# A minibinder on the sheet edge of RNA methyltransferase E

The binder covers a β-sheet edge and a neighbouring helix on ribosomal RNA small subunit methyltransferase E from Pseudomonadota. The edge offers backbone hydrogen bonds to a partner strand, while sheet and helix together present a largely nonpolar surface.

Target sequence: MRIPRIYHPEPITVGTQIPLCDDAANHVGRVLRMGKGQEIQLFDGSNQVFDAVITDASKKNVMVEIQRGAVDDRESPVHIHLGQVMSRGDKMEFTIQKSIELGVSLITPLFSERCGVKLDAERLNKKLQQWQKIAIAACEQCGRNVVPEIRRQWMSKSGAPSRMTR

Starting minibinder, 79 residues: QKKKKKSKKQKENEKEMLIFIQILADLFNLLGVESPFILYMYDKEDDEGYRYMFNREEFKNGKFEFWDKNSSFFPKKSF

The predicted pose of the binder on its target:
């Protein structure tokens, strides 16, 4: 069985004991039914991977001890910023997953009046959070230790439009 | 202005950029995704090098077209 890869949203320090975040604890403890003495890998987006051992586990709470860490650079020498125009339907999840597998560095969703996607601030924030979780999950699966940002705005100073029309 | 000849590394990185474009576009075509996308790409280690922009506004007849392959008009320091 492969050792699970788990994203941790705060910087990890070797030699410490930390609780897994709620989603990770549910996955490791409840879904995978892992327990004390078993190994997992963590990454915190810093291009490093950390070996950890479970020190206490239940279905809701998992504690791990960080044994070691090392740089594990799987990033492309090419910077790739994808601006993806939103469409109706759930194609954005697929786009995020596959572009991350292919080595994308940064993703900005683009909106136009013709796409029919509602753009109020509350719904946008929820979508960005959802897409960021999808990016994290893609990295857990594909082995990248840097999580691409799902950025709110395209860089307009580059000469590219900050929003796409269509 | 004199253009430098491309190194082996630059050629390899350009191939990686093209492979990314080709695979992503093929996946969109396979799934019937017609939404436009734009790509901004460059070699992370070449601050003075080329910047590449690809703009696909529409997927027509299964054909994939480059709009802007090479551009030196972007300000290098503004990125």
């Amino acid at each position: 069985m492969r050792i699970p890869r788990i994203y941790h949203p705060e910087p990890i320090t070797v030699g410490t004991q930390i609780p897994l975040c709620d989603d990770a604890a549910n996955h490791v403890g409840r879904v995978l039914r892992m327990g004390k003495g078993q190994e997992i890998q963590l990454f915190d987006g810093s291009n490093q991977v950390f070996d950890a051992v479970i020190t206490d586990a239940s279905k809701k709470n998992v504690m791990v001890e960080i044994q070691r860490g090392a740089v594990d650079d799987r990033e492309s020498p090419v910077h790739i910023h994808l601006g993806q125009v939103m469409s109706r339907g759930d194609k954005m999840e697929f786009t995020i997953q596959k572009s991350i597998e292919l080595g994308v560095s940064l993703i900005t969703p683009l909106f136009s009046e013709r796409c029919g996607v509602k753009l109020d601030a509350e719904r946008l924030n929820k979508k960005l959070q959802q897409w960021q979780k999808i990016a994290i999950a893609a990295c857990e699966q594909c082995g990248r230790n840097v999580v691409p940002e799902i950025r709110r705005q395209w860089m307009s100073k580059s000469g590219a439009p900050s929003r796409m029309t269509r | 202005q004199k253009k430098k000849k491309k190194s082996k590394k630059q050629k390899e990185n350009e191939k990686e950029m093209l492979i990314f474009i080709q695979i992503l576009a093929d996946l969109f075509n396979l799934l019937g995704v017609e939404s436009p996308f734009i790509l901004y790409m460059y070699d992370k280690e070449d601050d003075e090098g080329y910047r590449y922009m690809f703009n696909r506004e529409e997927f027509k007849n299964g054909k994939f077209e480059f709009w802007d392959k090479n551009s030196s008009f972007f300000p290098k320091k503004s990125f």

The binder's strand, F37 to Y42, pairs with the target's edge around H79 to V85. The binder's helix lays F20, I23, L27, F28 and L31 against the target's helix, including F94, T95, K98 and L102. Every structure and outcome here comes from computational prediction of the interface, and none from measurement. Each step edits the best design so far and is compared with it.

## The binder's strand and its surroundings

Step 1 combines F28L, P36K and F79S, and predicted binding is much weaker. Beforehand, the binder's helical F28 rests on target Q84 and T95, its loop residue P36 hydrogen-bonds through the backbone to target Q84 and V85, and its terminal F79 touches target S158. The variant cannot be placed reliably. Losing aromatic surface or loosening the loop could each contribute.

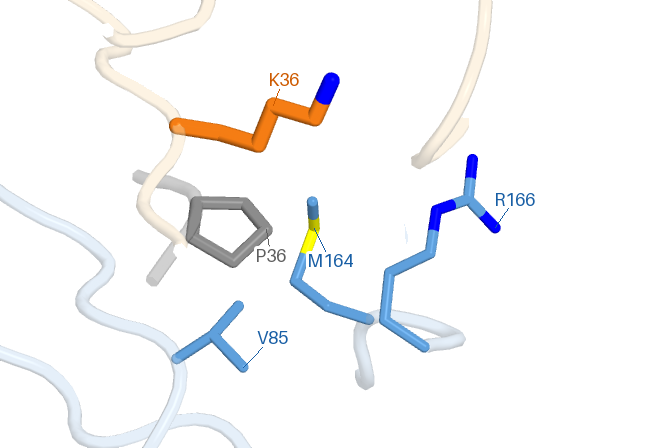
P36K laid onto the earlier design's pose, with the old side chain gray, the new one orange and target V85, M164 and R166 blue. Dashes in these pictures mark polar contacts in a single prediction; the text follows the consensus of the predictions, so the two can differ.

Step 2 makes E16W, P36N and M41V, and predicted affinity decreases sharply. In the binder's helix, W16 trades glutamate's hydrogen bond to target S76 and contact with V78 for target I80 and L102. On its strand, the shorter V41 only grazes target I80, where methionine sat, while its N36 keeps the backbone bonds. The binder shifts, gaining hydrogen bonds to target V85 and H79, but its M17 and K44 leave target V78. Poorer coverage of that valine may be the cost.

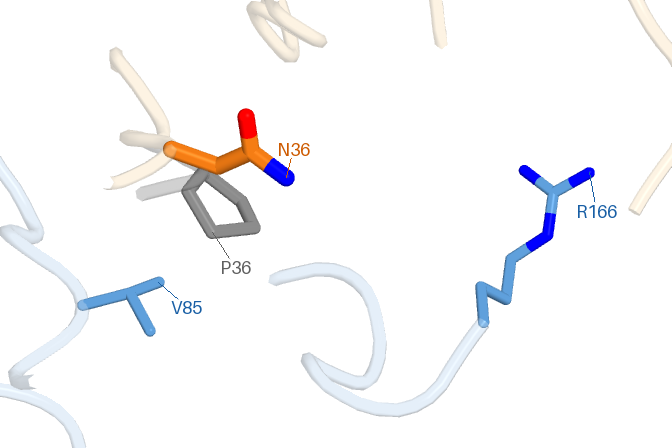
P36N beside target V85 and R166.

Step 3, L39Q, is predicted to be strongly deleterious. The binder's L39 lies mid-strand against target L82; with glutamine there, no dependable binding arrangement emerges. Leucine probably supplies a close nonpolar fit that an amide, which needs hydrogen-bond partners, cannot reproduce.

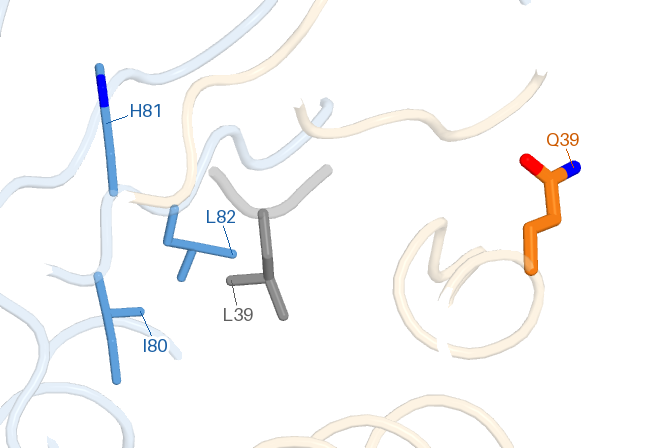
L39Q laid onto the earlier design's pose, with target I80, H81 and L82.

Step 4 tries F37L, which is predicted to weaken binding greatly. At the start of the binder's strand, leucine still meets target L82 and Q84, but the binder moves and its I38 picks up target L110. Being hydrophobic is apparently insufficient here, and phenylalanine's broad, flat ring may help seat the strand.

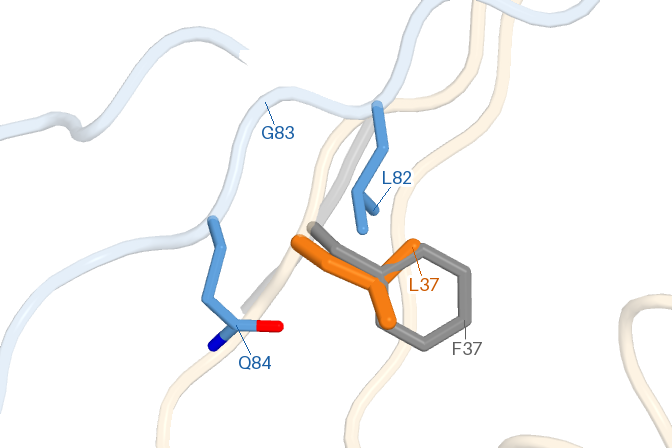
F37L with target L82, G83 and Q84.

## The loop entering the strand

Step 5 makes P36N alone, and predicted affinity increases. Like proline, the binder's asparagine forms backbone hydrogen bonds to target Q84 and V85 and lies against V85, so these contacts do not explain the gain. Asparagine is common in turns and may let the loop enter the strand with less strain. The result also suggests that the loss in step 2 involves E16W, M41V or both. P36N is carried forward in the best design so far.

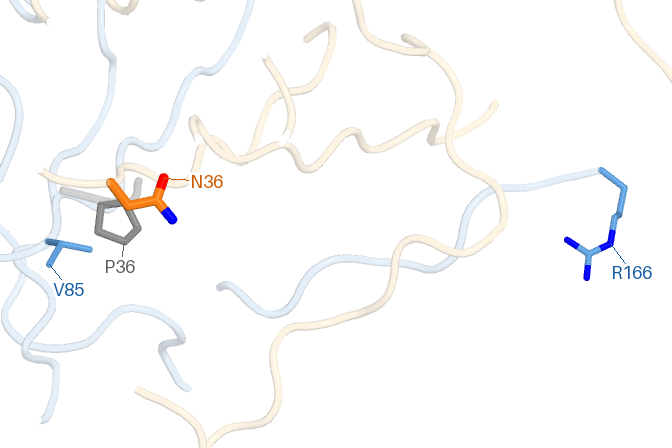
P36N near target V85 and R166.

## Side chains along the strand and helix

Step 6 brings together F37L, F74T and F79Y, and predicted binding is far weaker. Before the edits, binder F37 covers target L82 and Q84, binder F79 now reaches target L110, and the binder's loop residue F74 has no lasting target contact. The variant's placement is uncertain. Given step 4, F37L could account for the loss, though the other edits may add to it.

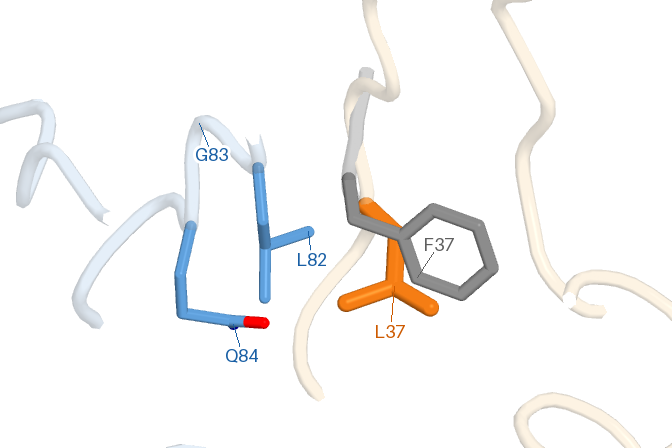
F37L alongside target L82, G83 and Q84.

In step 7, L27P, L31Y and Y50G are together predicted to be highly deleterious. The binder's helical L27 and L31 originally touch target K98 and F94 respectively, while its loop residue Y50 has no steady partner on the target. No reliable complex is modelled afterwards. Proline is a natural suspect because it interrupts a helix's hydrogen bonding, but its effect is not isolated.

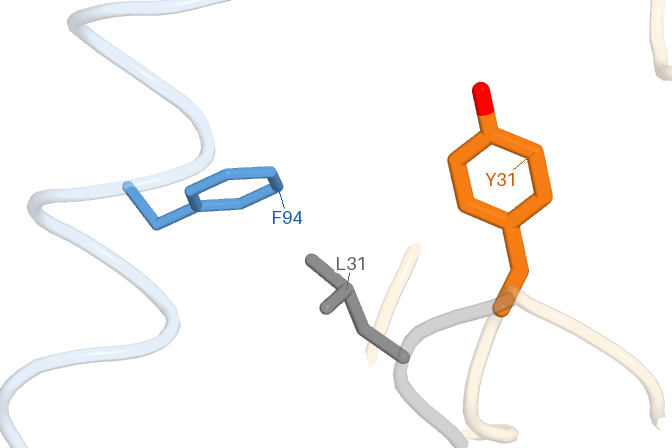
L31Y laid onto the earlier design's pose, next to target F94.

Step 8 introduces Y42S, and predicted affinity decreases steeply. At the end of the binder's strand, Y42 both pairs its backbone with target H79 and leans against that histidine. Serine could in principle make the same backbone bond, yet the variant finds no well-defined position. This suggests that the large ring helps secure the pairing.

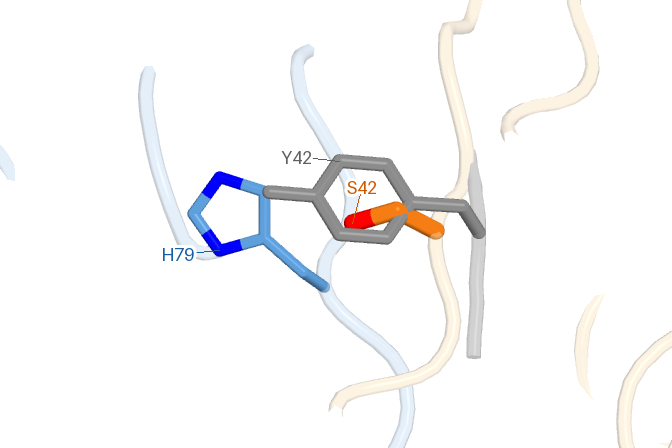
Y42S beside target H79.

Step 9 combines N36H, F37M and D68E and is predicted to weaken binding substantially. The first two edits alter the binder's loop-to-strand junction, which engages target L82, Q84 and V85; the third changes a loop residue without consistent target contact. The new contacts are too uncertain to read. A bulkier turn residue and a flexible chain replacing a rigid ring could both unsettle the junction.

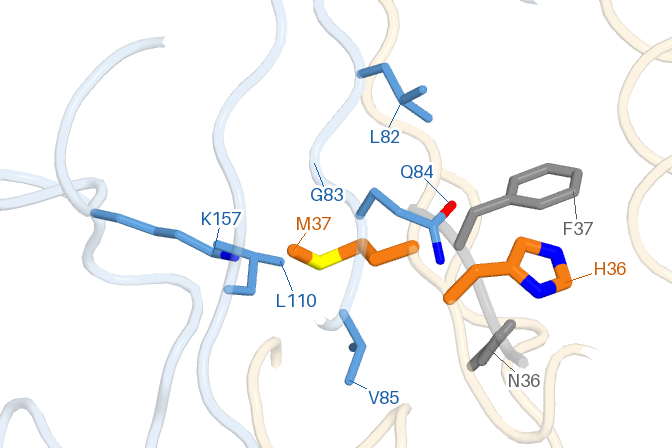
N36H and F37M with target L82, G83, Q84, V85, L110 and K157.

With L39F in step 10, predicted binding is much weaker. The binder's new phenylalanine retains leucine's contact with target L82 and also reaches target I80, so no lost contact explains the result. The ring may be too bulky or wrongly shaped for this space. Touching more of a target does not guarantee a better fit.

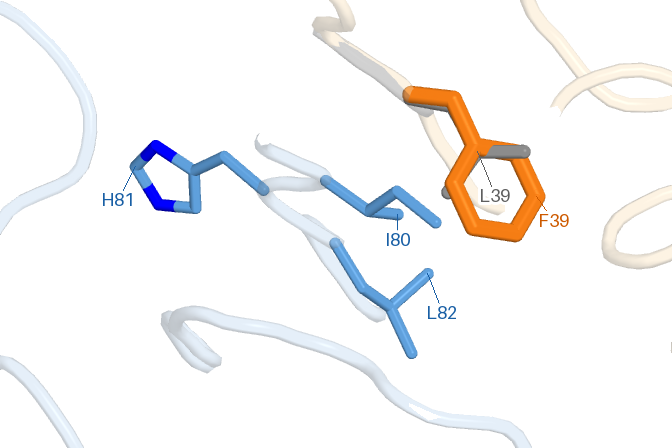
L39F with target I80, H81 and L82.

Step 11, Y42K, is predicted to be markedly deleterious. The binder's lysine preserves both the backbone bond and the contact with target H79, and binder Y40 now touches that histidine too. The difference may lie in the quality of the contact: a flexible, positively charged chain is a poor imitation of a flat aromatic face.

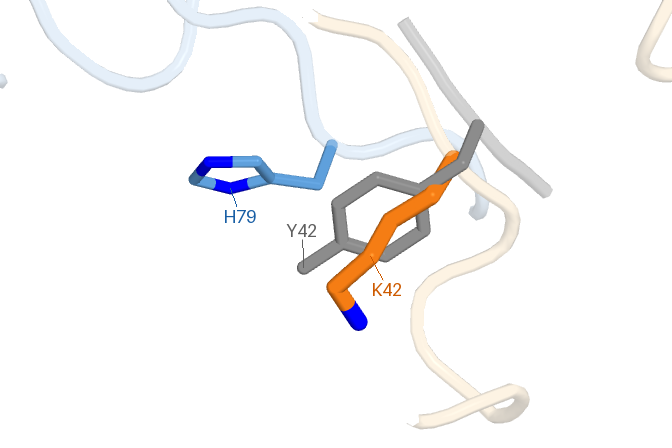
Y42K next to target H79.

## The near end of the binder's helix

Step 12 makes N13F, which is predicted to be roughly neutral. Either side chain at this binder position contacts target V78. The binder shifts, and its S35 gains contact with target V85, while its E16 loses the hydrogen bond to target S76, its M17 leaves target V78 and its F20 leaves target S99. Any benefit from added nonpolar surface may be offset by these losses. The best design so far keeps N13.

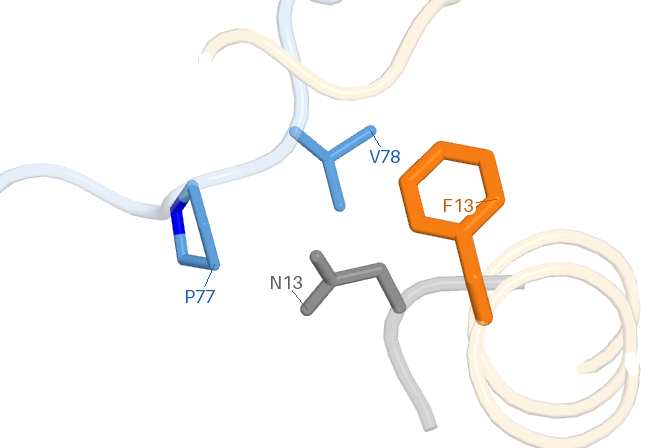
N13F beside target P77 and V78.

## The sheet edge and flanking loops

Step 13 tries N36V, and predicted affinity decreases greatly. The binder's N36 holds target Q84 and V85 through its backbone, whereas the valine variant has no trustworthy placement. Proline and asparagine both suit turns, but valine branches close to the backbone and prefers extended conformations. Loop geometry therefore seems more important here than offering target V85 a nonpolar neighbour.

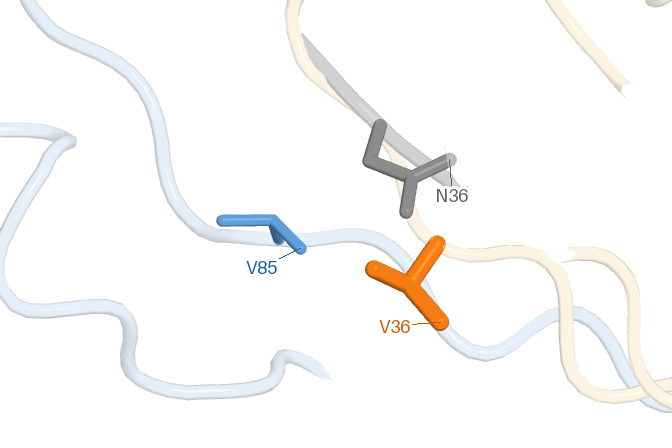
N36V near target V85.

Step 14 applies E34K, S35V and Y42E, and predicted binding is far weaker. In the binder's loop, E34 starts without a stable target contact and S35 only brushes target Q84, V85 and S87. Binder Y42 lies against target H79. Although the new arrangement is unresolved, losing the tyrosine is a plausible cause, consistent with the serine and lysine edits there.

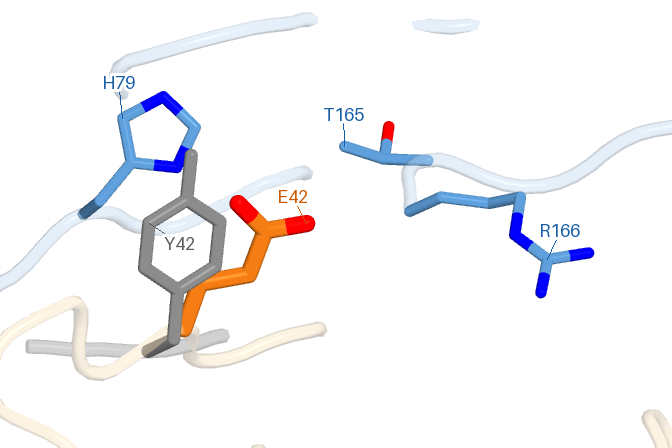
Y42E with target H79, T165 and R166.

In step 15, L39K is predicted to weaken binding severely. A charged side chain replaces the binder's leucine against target L82, and the complex can no longer be modelled with confidence. Burying a charge is generally costly. Taken with glutamine and phenylalanine, lysine suggests that this position needs both leucine's nonpolar character and something close to its shape.

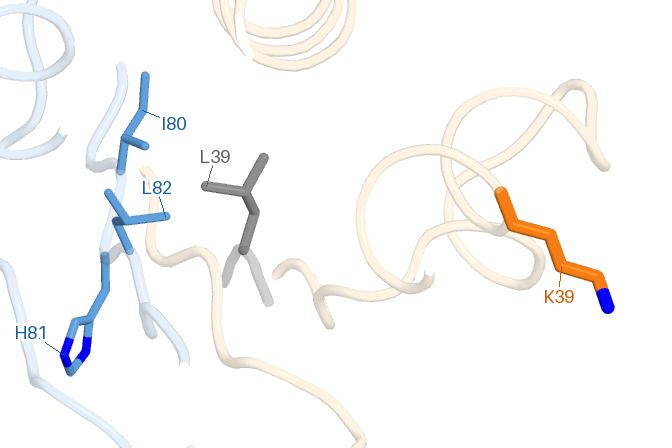
L39K laid onto the earlier design's pose, with target I80, H81 and L82.

Step 16 groups F28M, F37Y and G49V, a set predicted to be strongly deleterious. Binder F28 initially spans target Q84, F94 and T95, and binder F37 meets target L82 and Q84; the binder's loop residue G49 makes no persistent target contact. Where the variant sits is unclear. A lost ring, a buried hydroxyl or a stiffer loop could each be responsible.

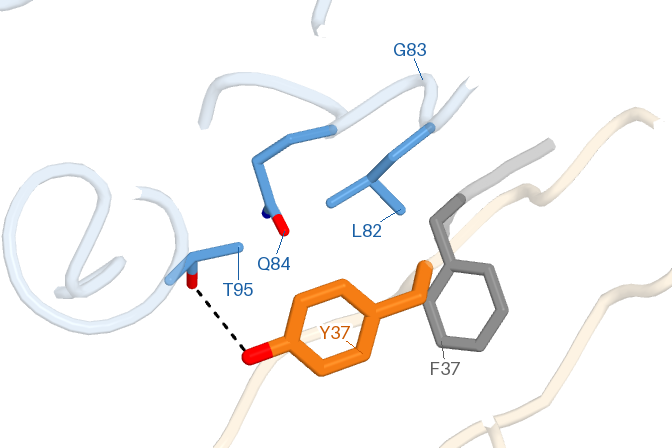
F37Y among target L82, G83, Q84 and T95.

Step 17 makes L27E, F37M and F79T, and predicted affinity decreases sharply. The original binder residues contact target K98, the L82 and Q84 pair, and L110, respectively. Glutamate might seem a good partner for the target's lysine, but no reliable structure emerges to support a salt bridge. Leucine may instead suit the lysine's hydrocarbon stem, although the simultaneous loss of two rings prevents assigning a cause.

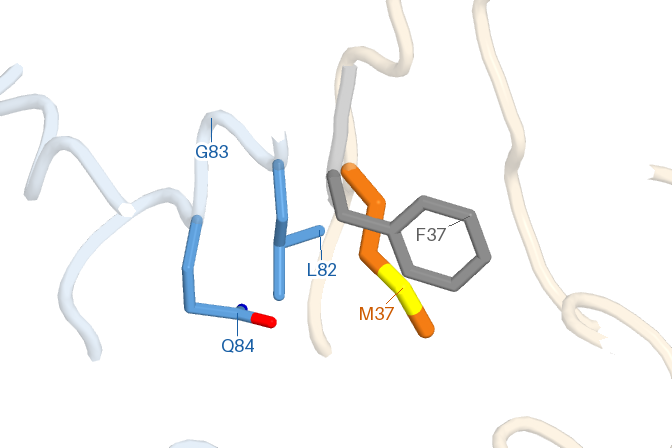
F37M beside target L82, G83 and Q84.

Step 18 combines Y40D, R51H and F74Y, and predicted binding is stronger. On the binder's strand, D40 keeps tyrosine's backbone bond with target H81 and its contact with target W154, so the pairing needs no ring here. In the binder's loops, H51 lightly brushes target M164, where arginine had no regular contact, and position 74 still lacks a steady target partner. Binder I38 also gains contact with target G83. These small changes do not clearly explain the gain, and no single edit can take the credit. All three are kept.

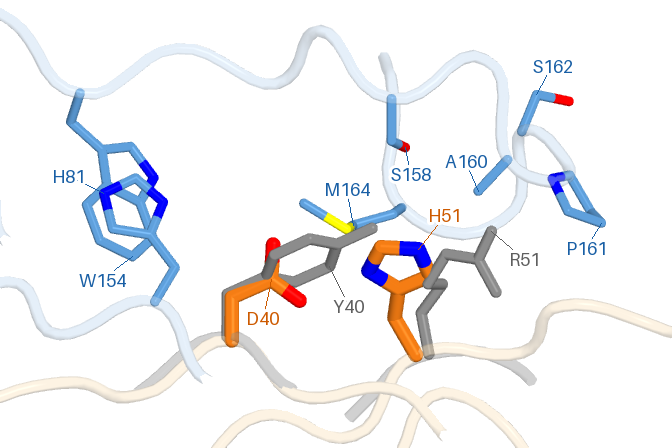
Y40D and R51H with nearby target residues, including H81, W154 and M164.

## The whole interface

The best design overall carries P36N, Y40D, R51H and F74Y. Its predicted binding is much stronger than that of the starting design, and its interface is modelled with confidence.

Final sequence: QKKKKKSKKQKENEKEMLIFIQILADLFNLLGVESNFILDMYDKEDDEGYHYMFNREEFKNGKFEFWDKNSSFYPKKSF

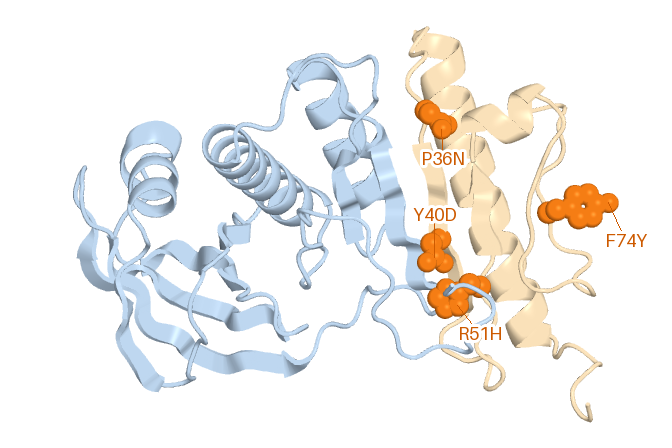
The final complex, with the target pale blue, the binder pale orange and the side chains that differ from the start as orange spheres.

For this target, the predictions favor a binder whose backbone at positions 36, 38, 40 and 42 pairs with target V85, G83, H81 and H79. Along that stretch of the binder, they prefer a turn-friendly asparagine at 36, phenylalanine at 37 and leucine at 39 against target L82, and tyrosine at 42 against target H79. Binder position 40 accepts aspartate, at least alongside H51 and Y74.

The favored models also keep a nonpolar binder helix face, made of F20, I23, L27, F28 and L31, over the target's helix from F94 to L102. That evidence is less direct, resting on modelled contacts and combined edits. At binder position 13, a large ring brings no predicted advantage.

The clearest things to avoid in the binder are valine at 36, leucine in place of the ring at 37, polar, charged or bulkier side chains at 39, and small or charged replacements at 42. The predictions reward backbone pairing supported by side chains of well-matched shape and chemistry.